The starting design was a nanobody of 118 residues, modelled against an RNHCP domain-containing protein from Syntrophomonadaceae.

Target sequence: MLKPEGVKLSIQCPACKRSSEEYSWTMKTAAMFSIGEDTCPGVLQVMLATLDGEGEYFDGYRMVCPRCHNGVNFDEIQLPAEEEIRAYAEAAGEEYRNLWL

Starting nanobody: EVQLVESGGGLVQPGGSLRLSCAASDYSLSRLNVGWYRQAPGKGREFVAAISHKGSTKYADSVKGRFTISRDNSKNTVYLQMNSLRAEDTAVYYCAARDSDNYYVLYWGQGTQVTVSS

The two are predicted to dock like this:
């Protein structure tokens, strides 16, 4: 299991207003939408692409809240601070940053 | 129904060039994010290059400076120009397209073989 250890990044669901770890969002989203063969990116990857000016490649990306199970469009979330995202990405490691899928 | 057809593959010597084409019928590629992926025998499918529906491009590190992706909307076609080819570029190359309004609408071509060999 590639879960980042010792670090967390929280994302608030715009529907239910509860916050969950990025890892939980990624796993629930992939469970709902992945069709295998690296077709569903991790939420961290989409966040990094957005920060790097490459977010348009993920236009139309939807996520699933791990608590309320509602689908939300990525552009509806309040993005965590850039420095927080990048620190989380560095701590999570290259393999997790490039997870999938 | 969108169908993607790759062409332009073949056998080429190391250092050579090929130009792959990805053409679509019955749908405009201009609204899609289009990418090239490749799969060598016994390996997983890997990203090569992409062009967004807005025209931005990106490349895998292993091909930067050697490959160029482009789009010709008048021909409804996306191209991959591959220069300075190496043996490790040998693979089946697939064109894939994603809808910019629904990321999970994904279309794949059938693939075209590229073989780089002396």
């Amino acid at each position: 299991m590639l879960k980042p250890e010792g670090v967390k990044l929280s994302i608030q669901c715009p529907a239910c207003k509860r916050s969950s770890e990025e890892y939980s969002w990624t796993m629930k989203t992939a469970a709902m939408f992945s069709i295998g063969e690296d077709t569903c990116p991790g939420v961290l990857q989409v966040m990094l692409a957005t920060l790097d000016g490459e977010g348009e490649y993920f236009d139309g990306y939807r996520m699933v809240c791990p608590r309320c199970h509602n689908g939300v469009n990525f552009d509806e979330i309040q993005l965590p601070a850039e420095e927080e995202i990048r620190a989380y990405a560095e701590a999570a490691g290259e393999e997790y940053r490039n997870l999938w899928l | 129904e969108v169908q993607l057809v790759e062409s332009g593959g073949g056998l080429v010597q190391p250092g050579g060039s090929l130009r792959l084409s990805c053409a679509a019928s019955d749908y405009s590629l201009s609204r899609l994010n289009v990418g090239w992926y490749r799969q060598a025998p016994g390996k997983g499918r890997e990203f090569v290059a992409a062009i967004s529906h807005k025209g931005s491009t990106k490349y895998a590190d292993s091909v930067k400076g050697r490959f160029t992706i482009s789009r010709d909307n008048s021909k409804n076609t996306v191209y991959l120009q591959m220069n300075s080819l190496r043996a490790e570029d040998t693979a089946v190359y697939y064109c894939a397209a994603r809808d910019s309004d629904n990321y999970y609408v994904l279309y794949w071509g059938q693939g075209t073989q590229v073989t780089v060999s002396s």

Residues are numbered sequentially along each chain, without an antibody numbering scheme. All structures and binding outcomes here come from computation, and none was measured.

The nanobody rested on neighbouring patches of the target. CDR2 lay against the helical target residues Glu56 and Tyr57, with the binder's Ser52 and Ser56 hydrogen bonding to Glu56 and its His53 to the nearby Asp59. From CDR1, Asn33 bonded to the backbone of that helix. In CDR3, Tyr103 nestled among the target's Pro41, Phe58, Gly60 and Tyr61, while Tyr104 met Phe33, Tyr61 and Arg62. Framework residue Arg45 formed a salt bridge with target Glu37. This design was the first running best.

## Variant 1: Ser56Tyr

The binder's Ser56, in CDR2, hydrogen bonded to target Glu56, and both touched target Tyr57 and bonded to it through its own backbone. With tyrosine in its place, the design ranked worse and was set aside. No reliable binding pose emerged. A bulky ring probably could not present its hydroxyl where the short serine had.

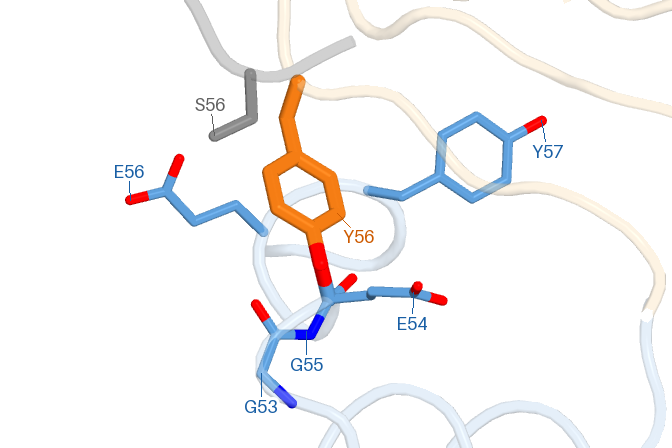
Ser56Tyr near target Glu54, Glu56 and Tyr57, with the old side chain in gray, the new one in orange and target residues in blue. Each close-up shows one of several predicted models, with close polar atoms joined by dashes; a bond that most other predictions lack is treated as absent in the text.

## Variant 2: Leu32Tyr

Leu32, in the binder's CDR1, had no lasting contact with the target. Changing it to tyrosine greatly improved predicted binding, and this variant became the running best.

The tyrosine made no lasting contact either. Its neighbour Asn33 now leaned against target Tyr57, while the backbone of binder Thr57 lost its hydrogen bond to that residue. These small shifts do not explain so large a gain, though the ring may have helped to hold CDR1 in a useful shape.

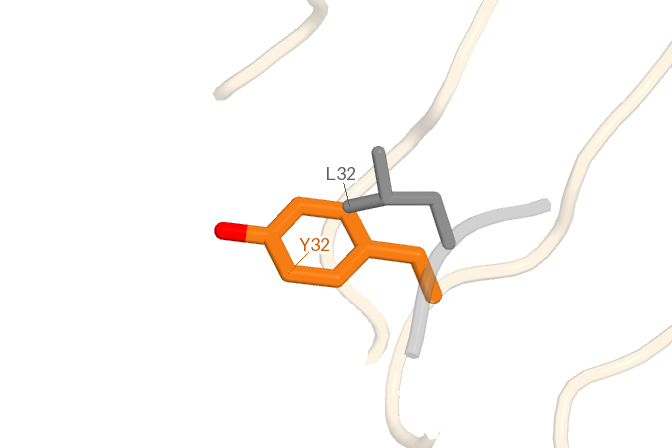
Leu32Tyr, with no target residue close enough to be drawn.

## Variant 3: Tyr103Arg

Tyr103 of CDR3 sat among target Pro41, Phe58, Gly60 and Tyr61, and shared a backbone-to-backbone hydrogen bond with Gly60. Arginine here was predicted to be severely damaging and was rejected. The complex could no longer be modelled with confidence. A flexible, charged chain was presumably a poor substitute for a flat ring in these largely nonpolar surroundings.

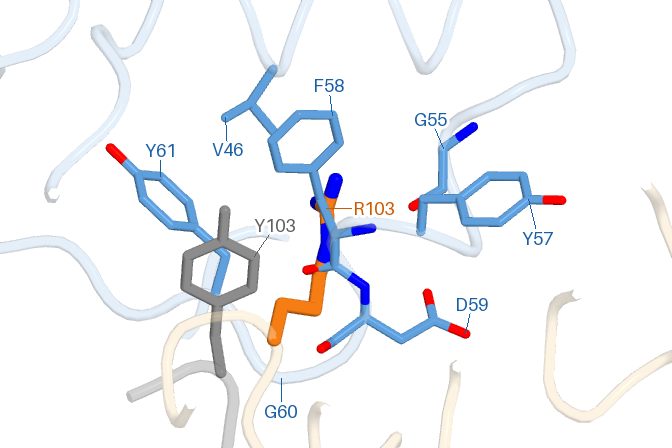
Tyr103Arg laid onto the earlier design's pose, near target Tyr57, Phe58, Gly60 and Tyr61.

## Variant 4: Asn33Ile

The binder's Asn33 hydrogen bonded to the backbone of target Glu56 and touched Tyr57. The isoleucine variant came out far behind in the prediction, so asparagine stayed. Its placement on the target was uncertain. Isoleucine has no side-chain donor or acceptor, and it may have left a polar group of the target backbone covered but without a partner.

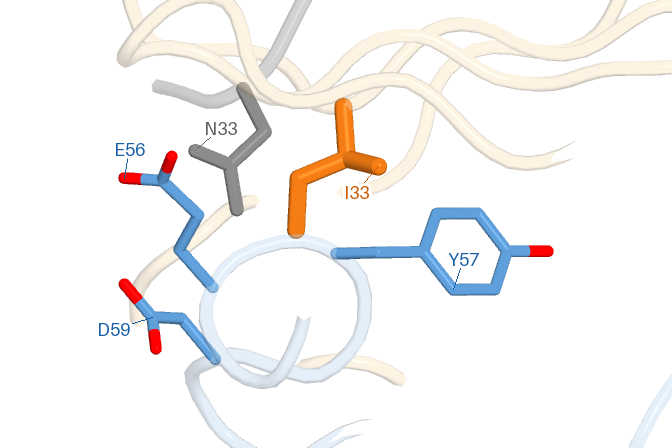
Asn33Ile beside target Glu56, Tyr57 and Asp59.

## Variant 5: Ser56Glu

In the running best, binder Ser56 still bonded to target Glu56 and, through its backbone, to Tyr57. Predicted affinity was much lower with glutamate, which was discarded. The model offered no trustworthy pose. Like tyrosine, glutamate removed the short-reach hydroxyl, and it probably added repulsion by bringing a negative charge up to the target's own carboxylate.

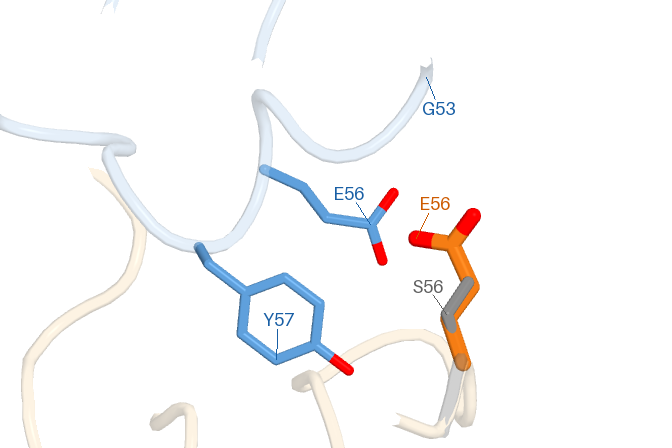
Ser56Glu placed on the earlier design's pose, with target Gly53, Glu56 and Tyr57.

## Variant 6: Tyr104Val

Tyr104 in CDR3 lay against target Phe33, Tyr61 and Arg62, and hydrogen bonded to the backbone of Arg62. Valine ranked far worse and was not kept. The nanobody had no well-defined position on the target. This short side chain likely could not span the surface that the ring had covered, and it had no hydroxyl to bond with.

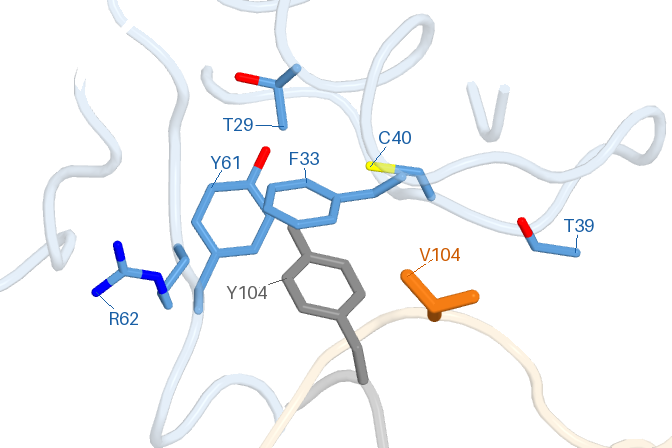
Tyr104Val among target Phe33, Cys40, Tyr61 and Arg62.

## Variant 7: Ser56Tyr

Tyrosine again replaced binder Ser56, the hydrogen-bonding partner of target Glu56 and Tyr57, this time in a design carrying Leu32Tyr. Predicted binding was sharply reduced, leaving the running best as it was. The pose was once more unreliable. Whatever the CDR1 mutation contributed, it apparently did not help CDR2 accommodate a large ring in place of serine.

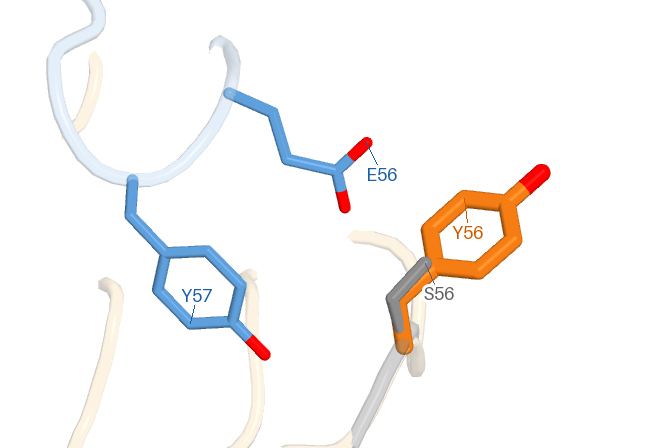
Ser56Tyr overlaid on the earlier design's pose, next to target Glu56 and Tyr57.

## Variant 8: Ser52Asp

Ser52 of CDR2 touched target Glu56 and Tyr57, bonding to the former and, by its backbone, to the latter. Aspartate was predicted to be highly damaging, and serine was retained. No convincing arrangement of the complex was found. A serine hydroxyl can donate a hydrogen bond to glutamate, whereas a charged aspartate cannot and would be expected to repel it.

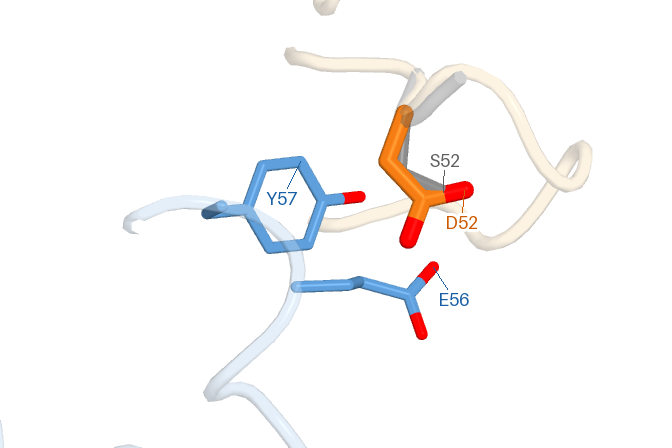
Ser52Asp set onto the earlier design's pose, beside target Glu56 and Tyr57.

## Variant 9: Lys58Thr

The binder's Lys58 rested against target Tyr57. With threonine there, the design fell far behind in the prediction and was dropped.

Threonine still touched Tyr57, although over in CDR3, Tyr104 lost its close fit against target Arg62. The contacts explain the result only in part. Lysine's long chain may have covered the ring better, and its positive charge may have suited this acidic helix.

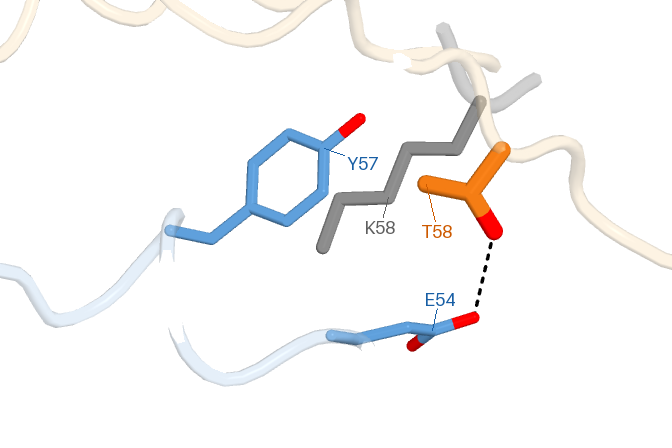
Lys58Thr with target Glu54 and Tyr57.

## Variant 10: Tyr103Phe

Binder Tyr103, lodged among target Pro41, Phe58, Gly60 and Tyr61, was changed to phenylalanine, which removed only its hydroxyl. The mutation was predicted to be advantageous, and it joined Leu32Tyr in the running best.

Phe103 preserved those contacts and the backbone bond to Gly60, and it also reached target Trp100. The hydroxyl had made no hydrogen bond to the target, so removing it plausibly cost little and let the ring settle into a nonpolar site. Together with the arginine result, this suggested a preference for a hydrophobic ring.

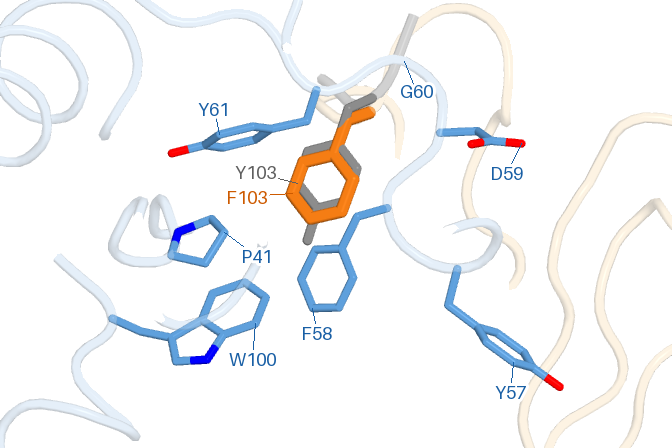
Tyr103Phe surrounded by target Pro41, Phe58, Gly60, Tyr61 and Trp100.

## Variant 11: Ser56Val

Binder Ser56, still bonded to target Glu56 and Tyr57, was next replaced by valine. Predicted affinity was lower, so the mutation was not carried forward.

Val56 kept the backbone bond to Tyr57 and touched Glu56 but could not hydrogen bond to it. Elsewhere, binder Arg98 gained contact with target Trp100, and binder Lys58 lost a salt bridge that the running best made with target Glu54. Since even a fairly small replacement fell short, the serine hydroxyl itself seemed to matter.

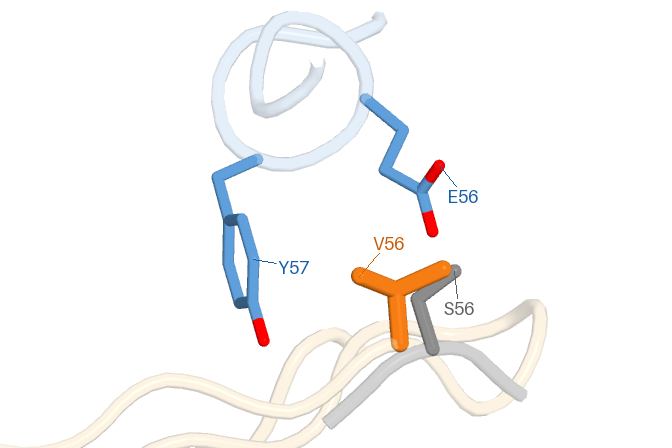
Ser56Val next to target Glu56 and Tyr57.

## Variant 12: Lys54His

Lys54 in CDR2 lay alongside target Glu56. Histidine at this position ranked far worse, and the lysine remained. The new side chain touched Glu56 too, so the contacts alone do not account for the drop. One possibility is charge: histidine is mostly neutral at physiological pH and would offer less attraction to the target's Glu56 and Asp59.

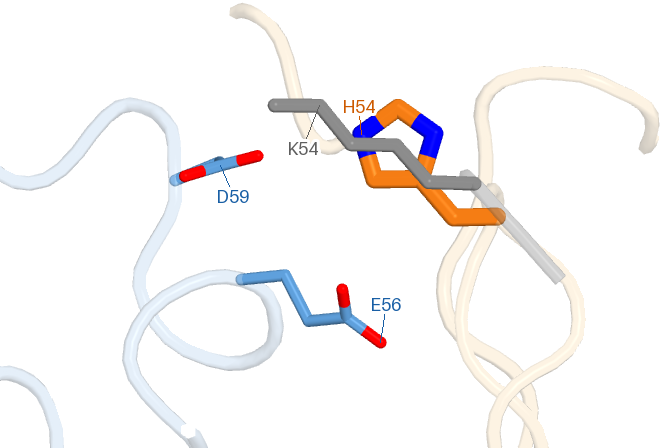
Lys54His near target Glu56 and Asp59.

## Variant 13: Tyr104Glu

By now binder Tyr104 touched target Cys40 as well as Phe33, Tyr61 and Arg62, and it retained its bond to the Arg62 backbone. Glutamate greatly reduced predicted binding and was rejected. The binding mode became uncertain. Although an acid might in principle pair with Arg62, that prospect apparently did not make up for losing a ring among aromatic neighbours.

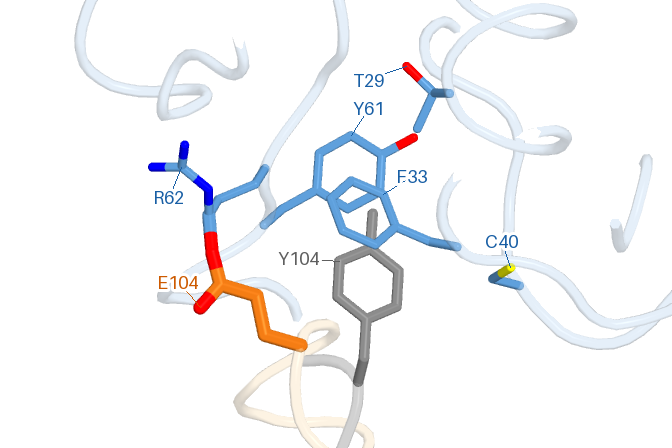
Tyr104Glu with target Phe33, Cys40, Tyr61 and Arg62.

## Variant 14: Arg98His

Arg98 of CDR3 only grazed target Tyr57 and Trp100. The histidine variant came out far behind in the prediction and was set aside. It yielded no dependable pose, which such faint contacts do not explain. Arginine may have supported the shape of CDR3 or supplied useful positive charge near an acidic surface.

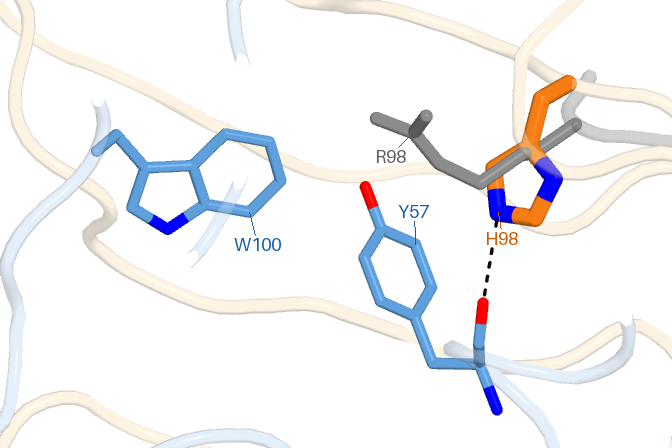
Arg98His with target Tyr57 and Trp100.

## Variant 15: Tyr104Leu

Leucine was tried in place of binder Tyr104, which contacted target Phe33, Cys40, Tyr61 and Arg62. Predicted affinity was far lower, and tyrosine was kept. The model could not place the nanobody with confidence. Even an aliphatic side chain larger than valine seemed insufficient. All the replacements here removed both ring and hydroxyl, so the contributions of the two could not be separated.

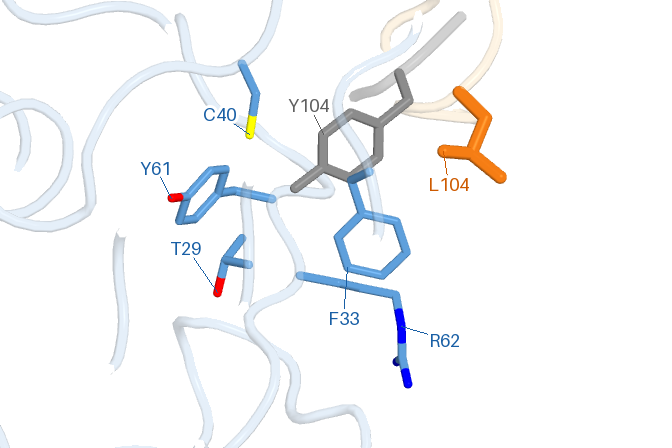
Tyr104Leu amid target Phe33, Cys40, Tyr61 and Arg62.

## Variant 16: Leu106Tyr

Leu106, in the binder's CDR3, made no persistent contact with the target. Tyrosine there was predicted to be very damaging and was not adopted. No credible pose remained, and there was no lost contact of the leucine to blame. The larger ring may have disturbed the loop that presented Phe103 and Tyr104.

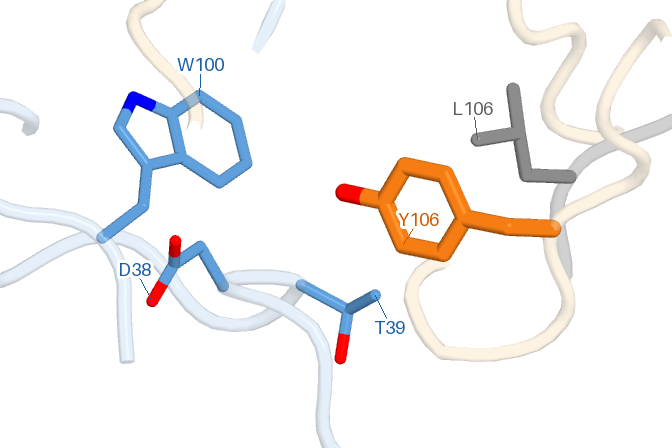
Leu106Tyr near target Asp38, Thr39 and Trp100.

## The final design and what the predictions favored

The best design overall was Leu32Tyr + Tyr103Phe. It ranked far better than the start, and its interface was modelled with confidence.

Final nanobody: EVQLVESGGGLVQPGGSLRLSCAASDYSLSRYNVGWYRQAPGKGREFVAAISHKGSTKYADSVKGRFTISRDNSKNTVYLQMNSLRAEDTAVYYCAARDSDNFYVLYWGQGTQVTVSS

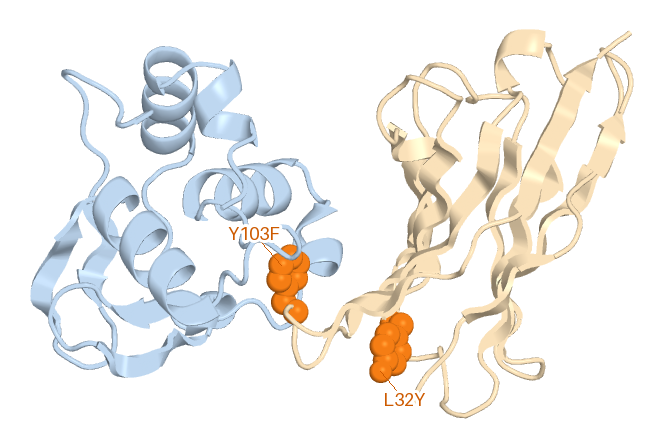
The whole final complex, with the target in pale blue, the binder in pale orange and the side chains that differ from the start as orange spheres.

Against the target's Glu54, Glu56, Tyr57 and Asp59, the predictions favored small hydrogen-bond donors flanked by positive charge. The binder's Ser52 and Ser56 engaged Glu56, Asn33 bonded to the helix backbone, and His53, which was never varied, bonded to Asp59. Lys54 lay beside Glu56, while Lys58 touched Tyr57 and paired with Glu54.

On the adjoining aromatic surface, the predictions favored rings from CDR3. Phenylalanine did best at binder position 103, among target Pro41, Phe58, Gly60, Tyr61 and Trp100. Tyrosine did best at 104, where it covered Phe33, Cys40 and Tyr61 and bonded to the Arg62 backbone. Binder positions with little or no direct contact also counted, with Tyr32, Arg98 and Leu106 each preferred to the one alternative compared.

The changes to avoid, according to the predictions, were acids facing target Glu56, bulky or nonpolar replacements for binder Ser56, a nonpolar residue at 33, loss of the lysines at 54 and 58, and charged or aliphatic substitutes for the rings at 103 and 104.